# Side-chain replacements in a nanobody designed against a RelE/ParE family toxin

The target was a type II toxin-antitoxin system toxin of the RelE/ParE family from Cyclobacterium, possibly one domain of the full protein. The site spanned strands, adjoining helices and loops, and the C-terminus. All structures, and every gain or loss reported here, were computed rather than measured.

Target sequence: MSYKVIPTPNFKKLAKKLAKKYPSLKTDLQYLIETLVENPASGTPLGHNLYKIRMKISSKNRGKSGGARVITFLVTDDQEVYLLHIYDKSQLENLTKDQLVDLLKNAGL

Starting nanobody: QVQLVESGGGLVQAEGSLRLSCLVSGDISSLPRMGWYRQAPGKQREFVARINPYGDTDYADSVRGRFTISKDNSKKTLYLQMGSLQPEDTAVYYCRLGTRDTYWGQGTQVTVSS

This is the structural model for those sequences.
């Protein structure tokens, strides 16, 4: 089942910042988006149709230690997956439940 | 905490046009993701069109090119401009607000005669 992948303004802003540090990020993100079109519930469930997905950063030569995390939100009734947040794994471990709610509210979701 | 009231439905001949409105009232400062859905007798409710706060829109394949979703944040109103209407578009049309905790209107009947 094919989903529409929709980056939020917050996600776009964060991805643009991260792309300045890692030249491969745009390409890596396109690969993730293609995966999500066919498998939108990828990653670790966080509850309330939120997921945390590990994403490889190819220009980071450290293998699995060089990844990013992407927070997604599914609207299953309408076959949409929203990209809410992206961060370098080394910068942030986990978002709190309050922070996740704020991401949704700020995205108008 | 919010209420949705649809209007603009009615009886129209095939190939005709209608404009539906959904007025949002209550404790809300700006319109979040909203959509239009419809339910024909004996069928499940189906997606028609969606608009998000960023202006991105999407449509069911059956209405793409004939219907246009839009909104006016200052009037707290969601619209559906329906053109080239056909009898199979006959349904109760509902507006929906939200994704997790959703609000639905009571619906407005659209009937398209041949």

Numbering ran sequentially along each chain, not by an antibody scheme. Replacements were always in the binder, and each trial was compared with the parent sequence, the best design up to that point.

## Trial 1. Positions 32, 57 and 100

With asparagine in place of Pro32, isoleucine in place of Thr57 and leucine in place of Arg100, binding would probably be severely compromised. The original residues had contacted target Gly108, Lys4, and Phe73 and Leu104, respectively. The variant had no reliable pose, and no single replacement could be blamed.

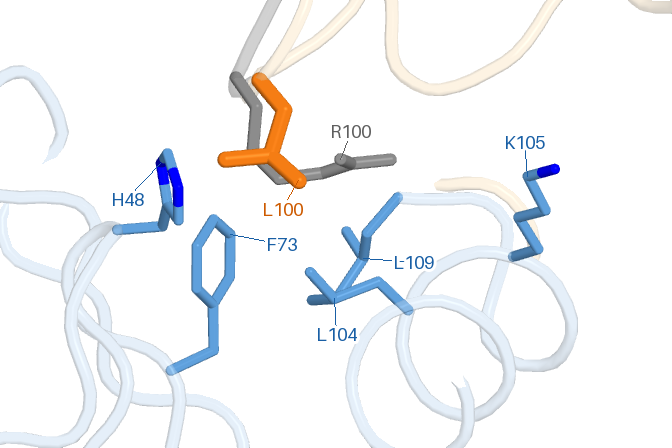
Leucine in place of Arg100 near target Phe73 and Leu104, with the old side chain gray, the new one orange and target residues blue. Each close-up shows one of several predicted models, with close polar atoms joined by dashes; some don't hold up in repeat predictions, and the text doesn't count them.

## Trial 2. Position 54

Our model estimated that threonine in place of Tyr54 greatly diminished binding. This CDR2 tyrosine had packed against target Thr8, Pro9, Tyr82 and Ala107 and hydrogen-bonded to the Ala107 backbone. No dependable pose emerged, perhaps because threonine was too short to span these residues.

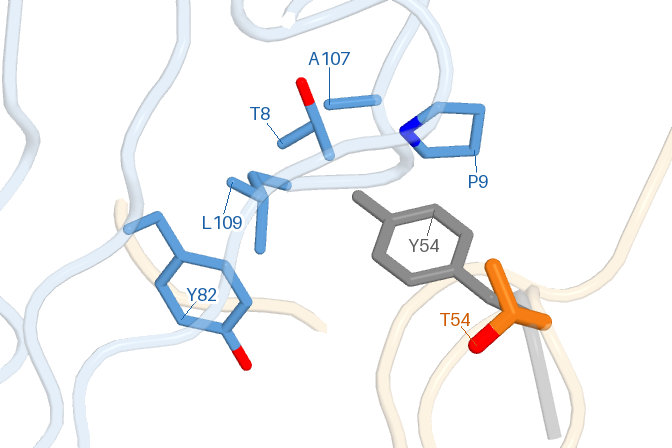
Threonine in place of Tyr54, with target Thr8, Pro9, Tyr82 and Ala107.

## Trial 3. Position 99

For tyrosine in place of Thr99, the predicted result was a large loss of binding. In CDR3, threonine had rested against target Phe73 and Val75 and hydrogen-bonded to the Leu109 backbone. The variant could not be placed with confidence, leaving the cause unresolved.

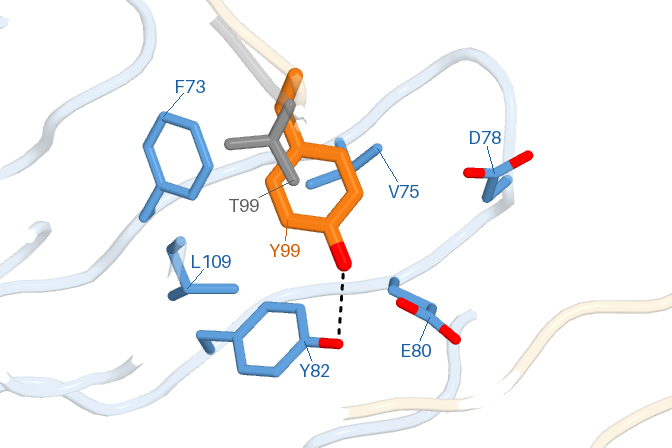
Tyrosine in place of Thr99, with target Phe73, Val75 and Leu109.

## Trial 4. Position 100

Glutamine in place of Arg100 would probably improve binding. It kept the contact with target Phe73, gave up Leu104 and added a hydrogen bond to the target's His48 backbone. A neutral amide may have suited these largely nonpolar surroundings better than a charge. This variant became the parent sequence.

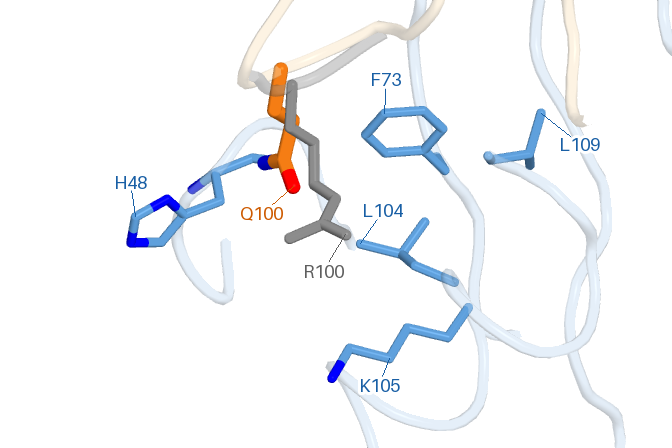
Glutamine in place of Arg100, with target His48, Phe73 and Leu104.

## Trial 5. Position 32

Our model estimated that asparagine in place of Pro32 sharply weakened binding. Asparagine still lay against target Gly108 and added a hydrogen bond to its backbone, but binder Arg33 lost its own backbone bond there. Proline's rigid ring may have held CDR1 in register.

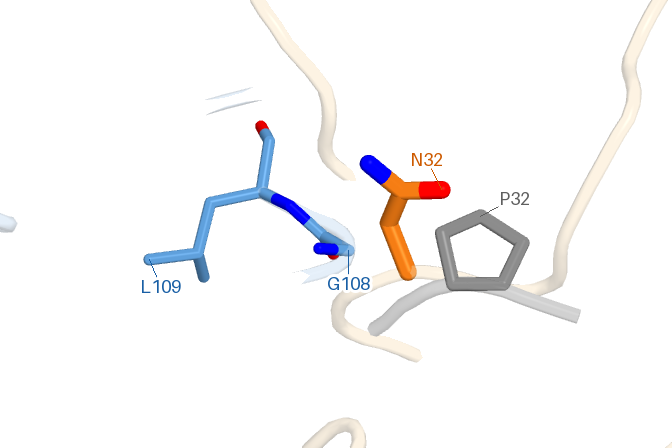
Asparagine in place of Pro32, with target Gly108 and Leu109.

## Trial 6. Positions 50 and 52

Glycine in place of Arg50 with arginine in place of Asn52 gave a large predicted loss relative to the parent sequence. Position 50 surrendered salt bridges to target Asp78 and Glu80. Arg52 reached Glu80 and Tyr82 but brought positive charge near target Lys4, while binder Tyr54 lost some packing. Either replacement could have been responsible.

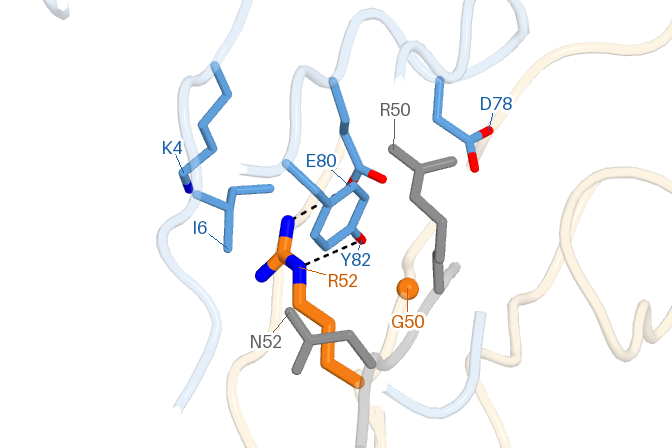
Glycine in place of Arg50 and arginine in place of Asn52, with target Lys4, Asp78, Glu80 and Tyr82.

## Trial 7. Position 32

With valine in place of Pro32, binding would probably be much poorer. No credible pose was found, suggesting that nonpolar character alone could not reproduce proline's role against target Gly108.

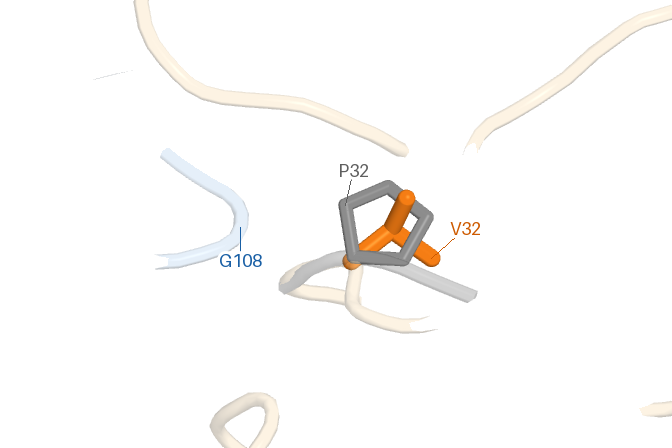
Valine in place of Pro32, with target Gly108.

## Trial 8. Position 32

Our model estimated that glutamine in place of Pro32 strongly reduced binding. Packing against target Gly108 persisted, but binder Arg33 and Thr99 lost their hydrogen bonds to the backbone of target Gly108 and Leu109, respectively. Proline again seemed to support the grip on the C-terminus.

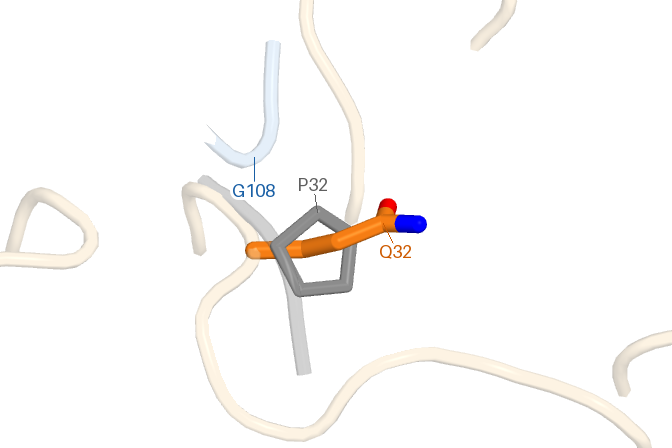
Glutamine in place of Pro32, with target Gly108.

## Trial 9. Position 33

For threonine in place of Arg33, computed binding fell far below that of the parent sequence. Arginine had formed salt bridges with target Asp78 and Glu80, hydrogen-bonded to Tyr82 and Gly108, and touched Leu109. Threonine, short and uncharged, presumably could not sustain this network, and no reliable pose remained.

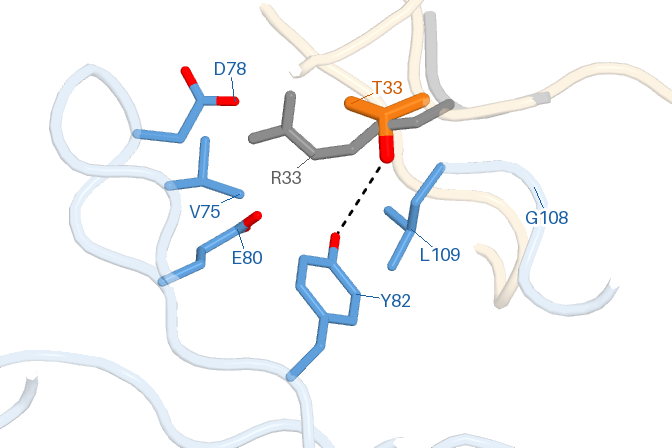
Threonine in place of Arg33, with target Asp78, Glu80, Tyr82 and Gly108.

## Trial 10. Position 58

Valine in place of Asp58 would probably strengthen binding. Aspartate had made no lasting contact, and valine only grazed target Glu80, while binder Arg50 gained a hydrogen bond to the target's Asp78 backbone. Removing negative charge beside an acidic patch was a plausible explanation. The replacement was carried forward.

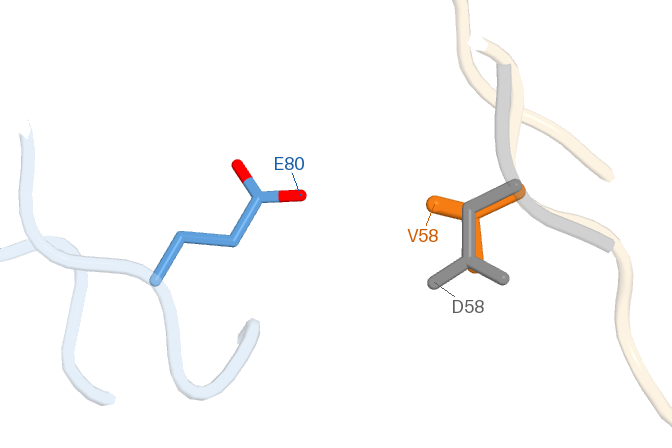
Valine in place of Asp58, with target Glu80.

## Trial 11. Position 53

Our model estimated that leucine in place of Pro53 greatly diminished binding. Proline had sat against target Gly108, and the variant lacked a dependable pose. The larger, more flexible residue may have disturbed the CDR2 turn.

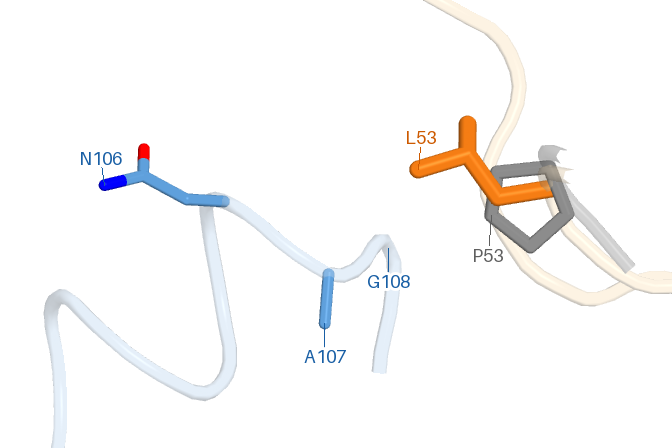
Leucine in place of Pro53, with target Asn106, Ala107 and Gly108.

## Trial 12. Position 99

Methionine in place of Thr99 produced a large predicted loss of binding. Threonine had contacted target Phe73 and Leu109, including the Leu109 backbone. Methionine might have been expected to suit such nonpolar neighbors, but without a trustworthy pose the contacts offered no explanation.

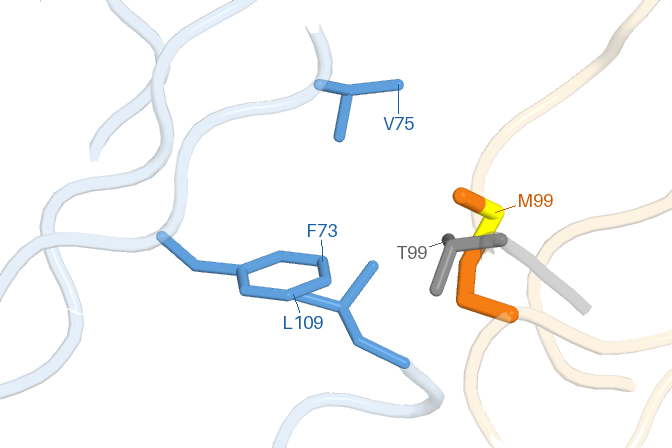
Methionine in place of Thr99, with target Phe73, Val75 and Leu109.

## Trial 13. Position 50

With lysine in place of Arg50, binding would probably be heavily compromised. Lysine preserved the salt bridges to target Asp78 and Glu80, but binder Arg33 lost its bonds to Glu80 and Tyr82, and binder Pro32 left target Gly108. Conserving the charge was apparently insufficient when neighboring contacts shifted.

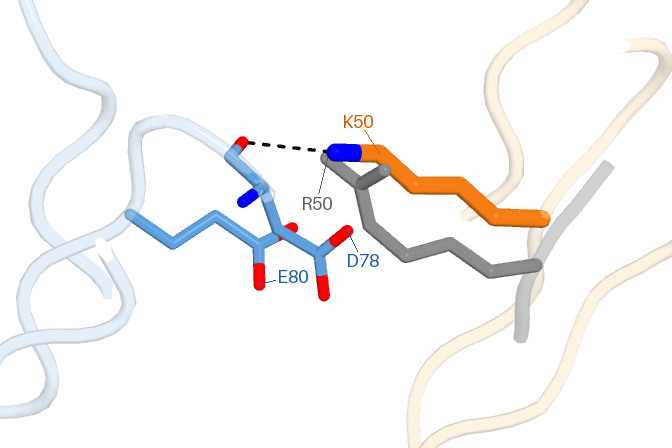
Lysine in place of Arg50, with target Asp78 and Glu80.

## Trial 14. Position 33

Our model estimated that threonine in place of Arg33, now in the newer parent sequence, again sharply weakened binding. No convincing pose emerged, consistent with a continued need for arginine's salt bridges to target Asp78 and Glu80.

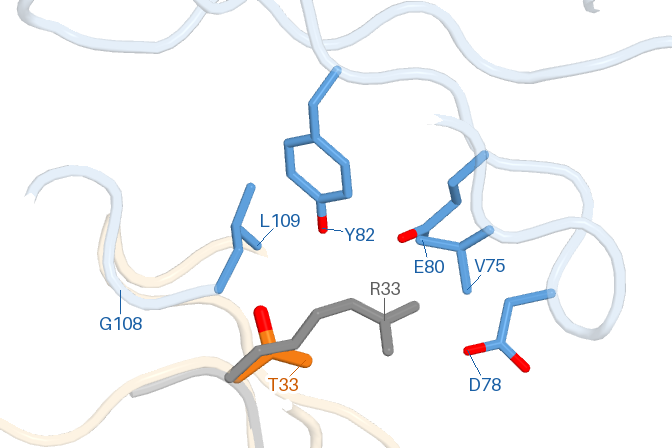
Threonine in place of Arg33, with the variant laid onto the earlier design's pose near target Asp78, Glu80 and Tyr82.

## Trial 15. Positions 50, 58 and 99

For serine in place of Arg50, histidine in place of Val58 and alanine in place of Thr99, the result was a predicted gain in binding. Ser50 traded two salt bridges for a hydrogen bond to target Glu80. His58 packed against target Lys4, Gln79 and Glu80 and hydrogen-bonded to Glu80 and the Asp78 backbone. Ala99 stayed against target Phe73 and Leu109, pairing backbones with the latter.

Binder framework residues Tyr37 and Phe47 also gained contacts with target Asp78, possibly using room that arginine had vacated. No individual contribution was isolated, and all three replacements entered the parent sequence.

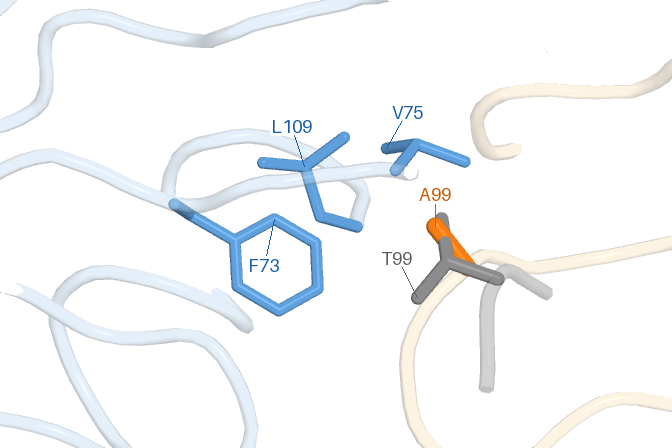
Alanine in place of Thr99, with target Phe73, Val75 and Leu109.

## Trial 16. Position 53

Arginine in place of Pro53 would probably weaken binding. Proline had only brushed target Ala107 and Gly108, whereas arginine hydrogen-bonded to the target backbone at Lys105 and Asn106. However, binder Tyr54 lost its Tyr82 packing and Ala107 hydrogen bond, suggesting that proline mattered chiefly for positioning its neighbor.

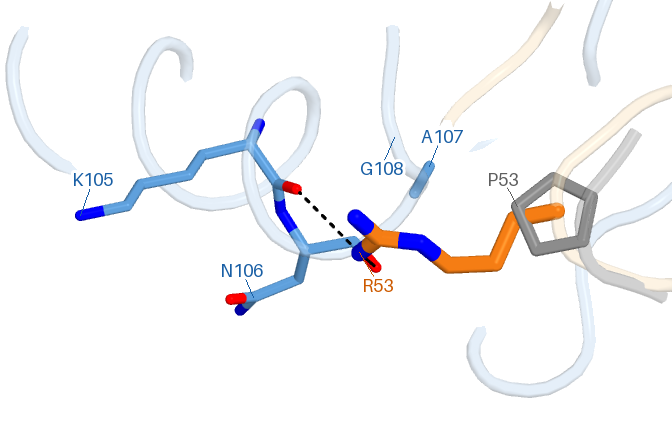
Arginine in place of Pro53, with target Lys105, Asn106, Ala107 and Gly108.

## Trial 17. Position 54

Our model estimated that aspartate in place of Tyr54 greatly reduced binding. Tyrosine's contacts with target Thr8, Pro9, Tyr82 and Ala107 dwindled to a marginal touch on Pro9. Like threonine, aspartate probably lacked the necessary reach and surface.

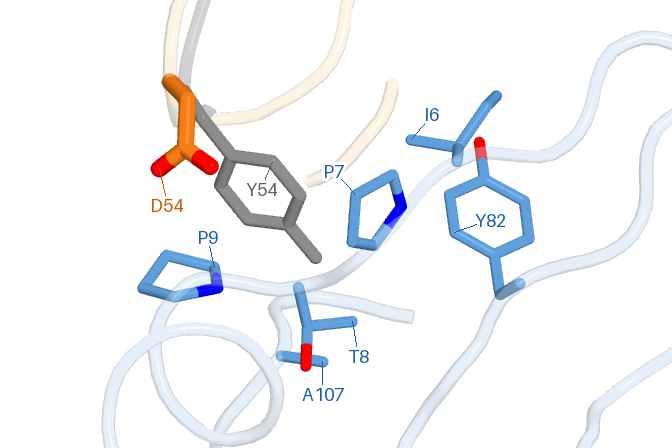
Aspartate in place of Tyr54, with target Thr8, Pro9, Tyr82 and Ala107.

## Trial 18. Positions 52 and 99

Valine in place of Asn52 with phenylalanine in place of Ala99 gave a computed gain over the parent sequence. Val52 packed against target Tyr82 instead of hydrogen-bonding to it, and binder Arg33 regained its hydrogen bond there. Phe99 kept alanine's contacts and added target Val75.

Better nonpolar packing may have contributed, although the replacements were not separated. Size alone thus seemed unlikely to explain the earlier tyrosine and methionine results at position 99, which came from different parent sequences. Both replacements were retained.

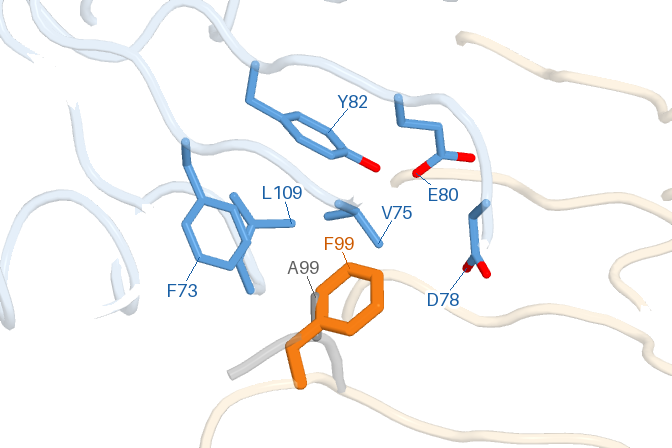
Phenylalanine in place of Ala99, with target Phe73, Val75 and Leu109.

## Trial 19. Positions 54 and 99

With aspartate in place of Tyr54 and glycine in place of Phe99, binding would probably be far weaker. The rings that had covered target Pro9 and Phe73 were both removed, and no reliable pose remained. Aspartate alone had already been unfavorable, so glycine's share was unknown.

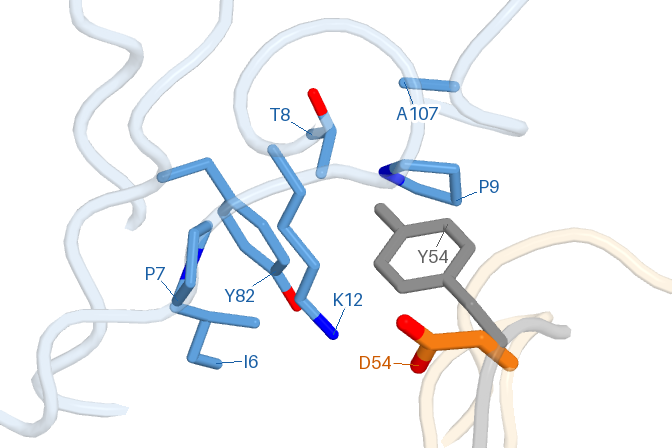
Aspartate in place of Tyr54, with target Thr8, Pro9 and Ala107.

## The final design and what the target favored

The best design came from trial 18 and carried Ser50, Val52, His58, Phe99 and Gln100. It had a confidently modelled interface and far better predicted binding than the starting nanobody.

Final sequence: QVQLVESGGGLVQAEGSLRLSCLVSGDISSLPRMGWYRQAPGKQREFVASIVPYGDTHYADSVRGRFTISKDNSKKTLYLQMGSLQPEDTAVYYCRLGFQDTYWGQGTQVTVSS

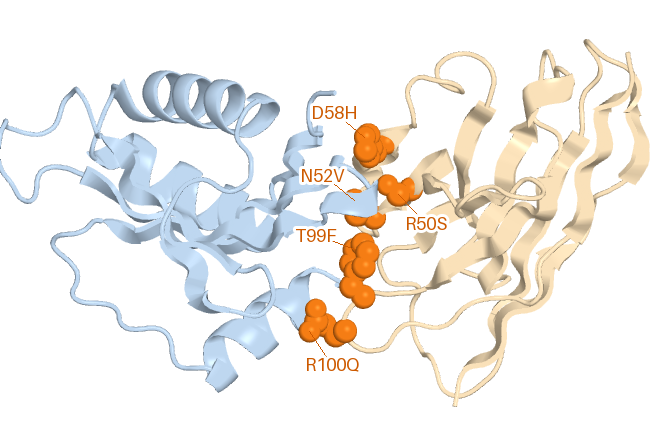
The whole final complex, with the target pale blue, the binder pale orange and side chains that differ from the start as orange spheres.

The predictions favored three binder anchors: Arg33 bridging target Asp78 and Glu80, aromatic Tyr54 covering target Thr8, Pro9 and Ala107, and backbone pairing with target Gly108 and Leu109. Prolines at binder positions 32 and 53 appeared to hold these in place. Neutral residues were preferred over the original charges at 58 and 100. In combination, small polar Ser50 and hydrogen-bonding His58 suited the target's acidic patch, while nonpolar Val52 and Phe99 suited target Tyr82 and the Phe73, Val75 and Leu109 cluster.

The predictions argued against replacing either proline, shortening binder Arg33 or Tyr54, and using lysine at 50 or tyrosine or methionine at 99. They also disfavored new hydrogen bonds that came at the expense of a neighboring anchor.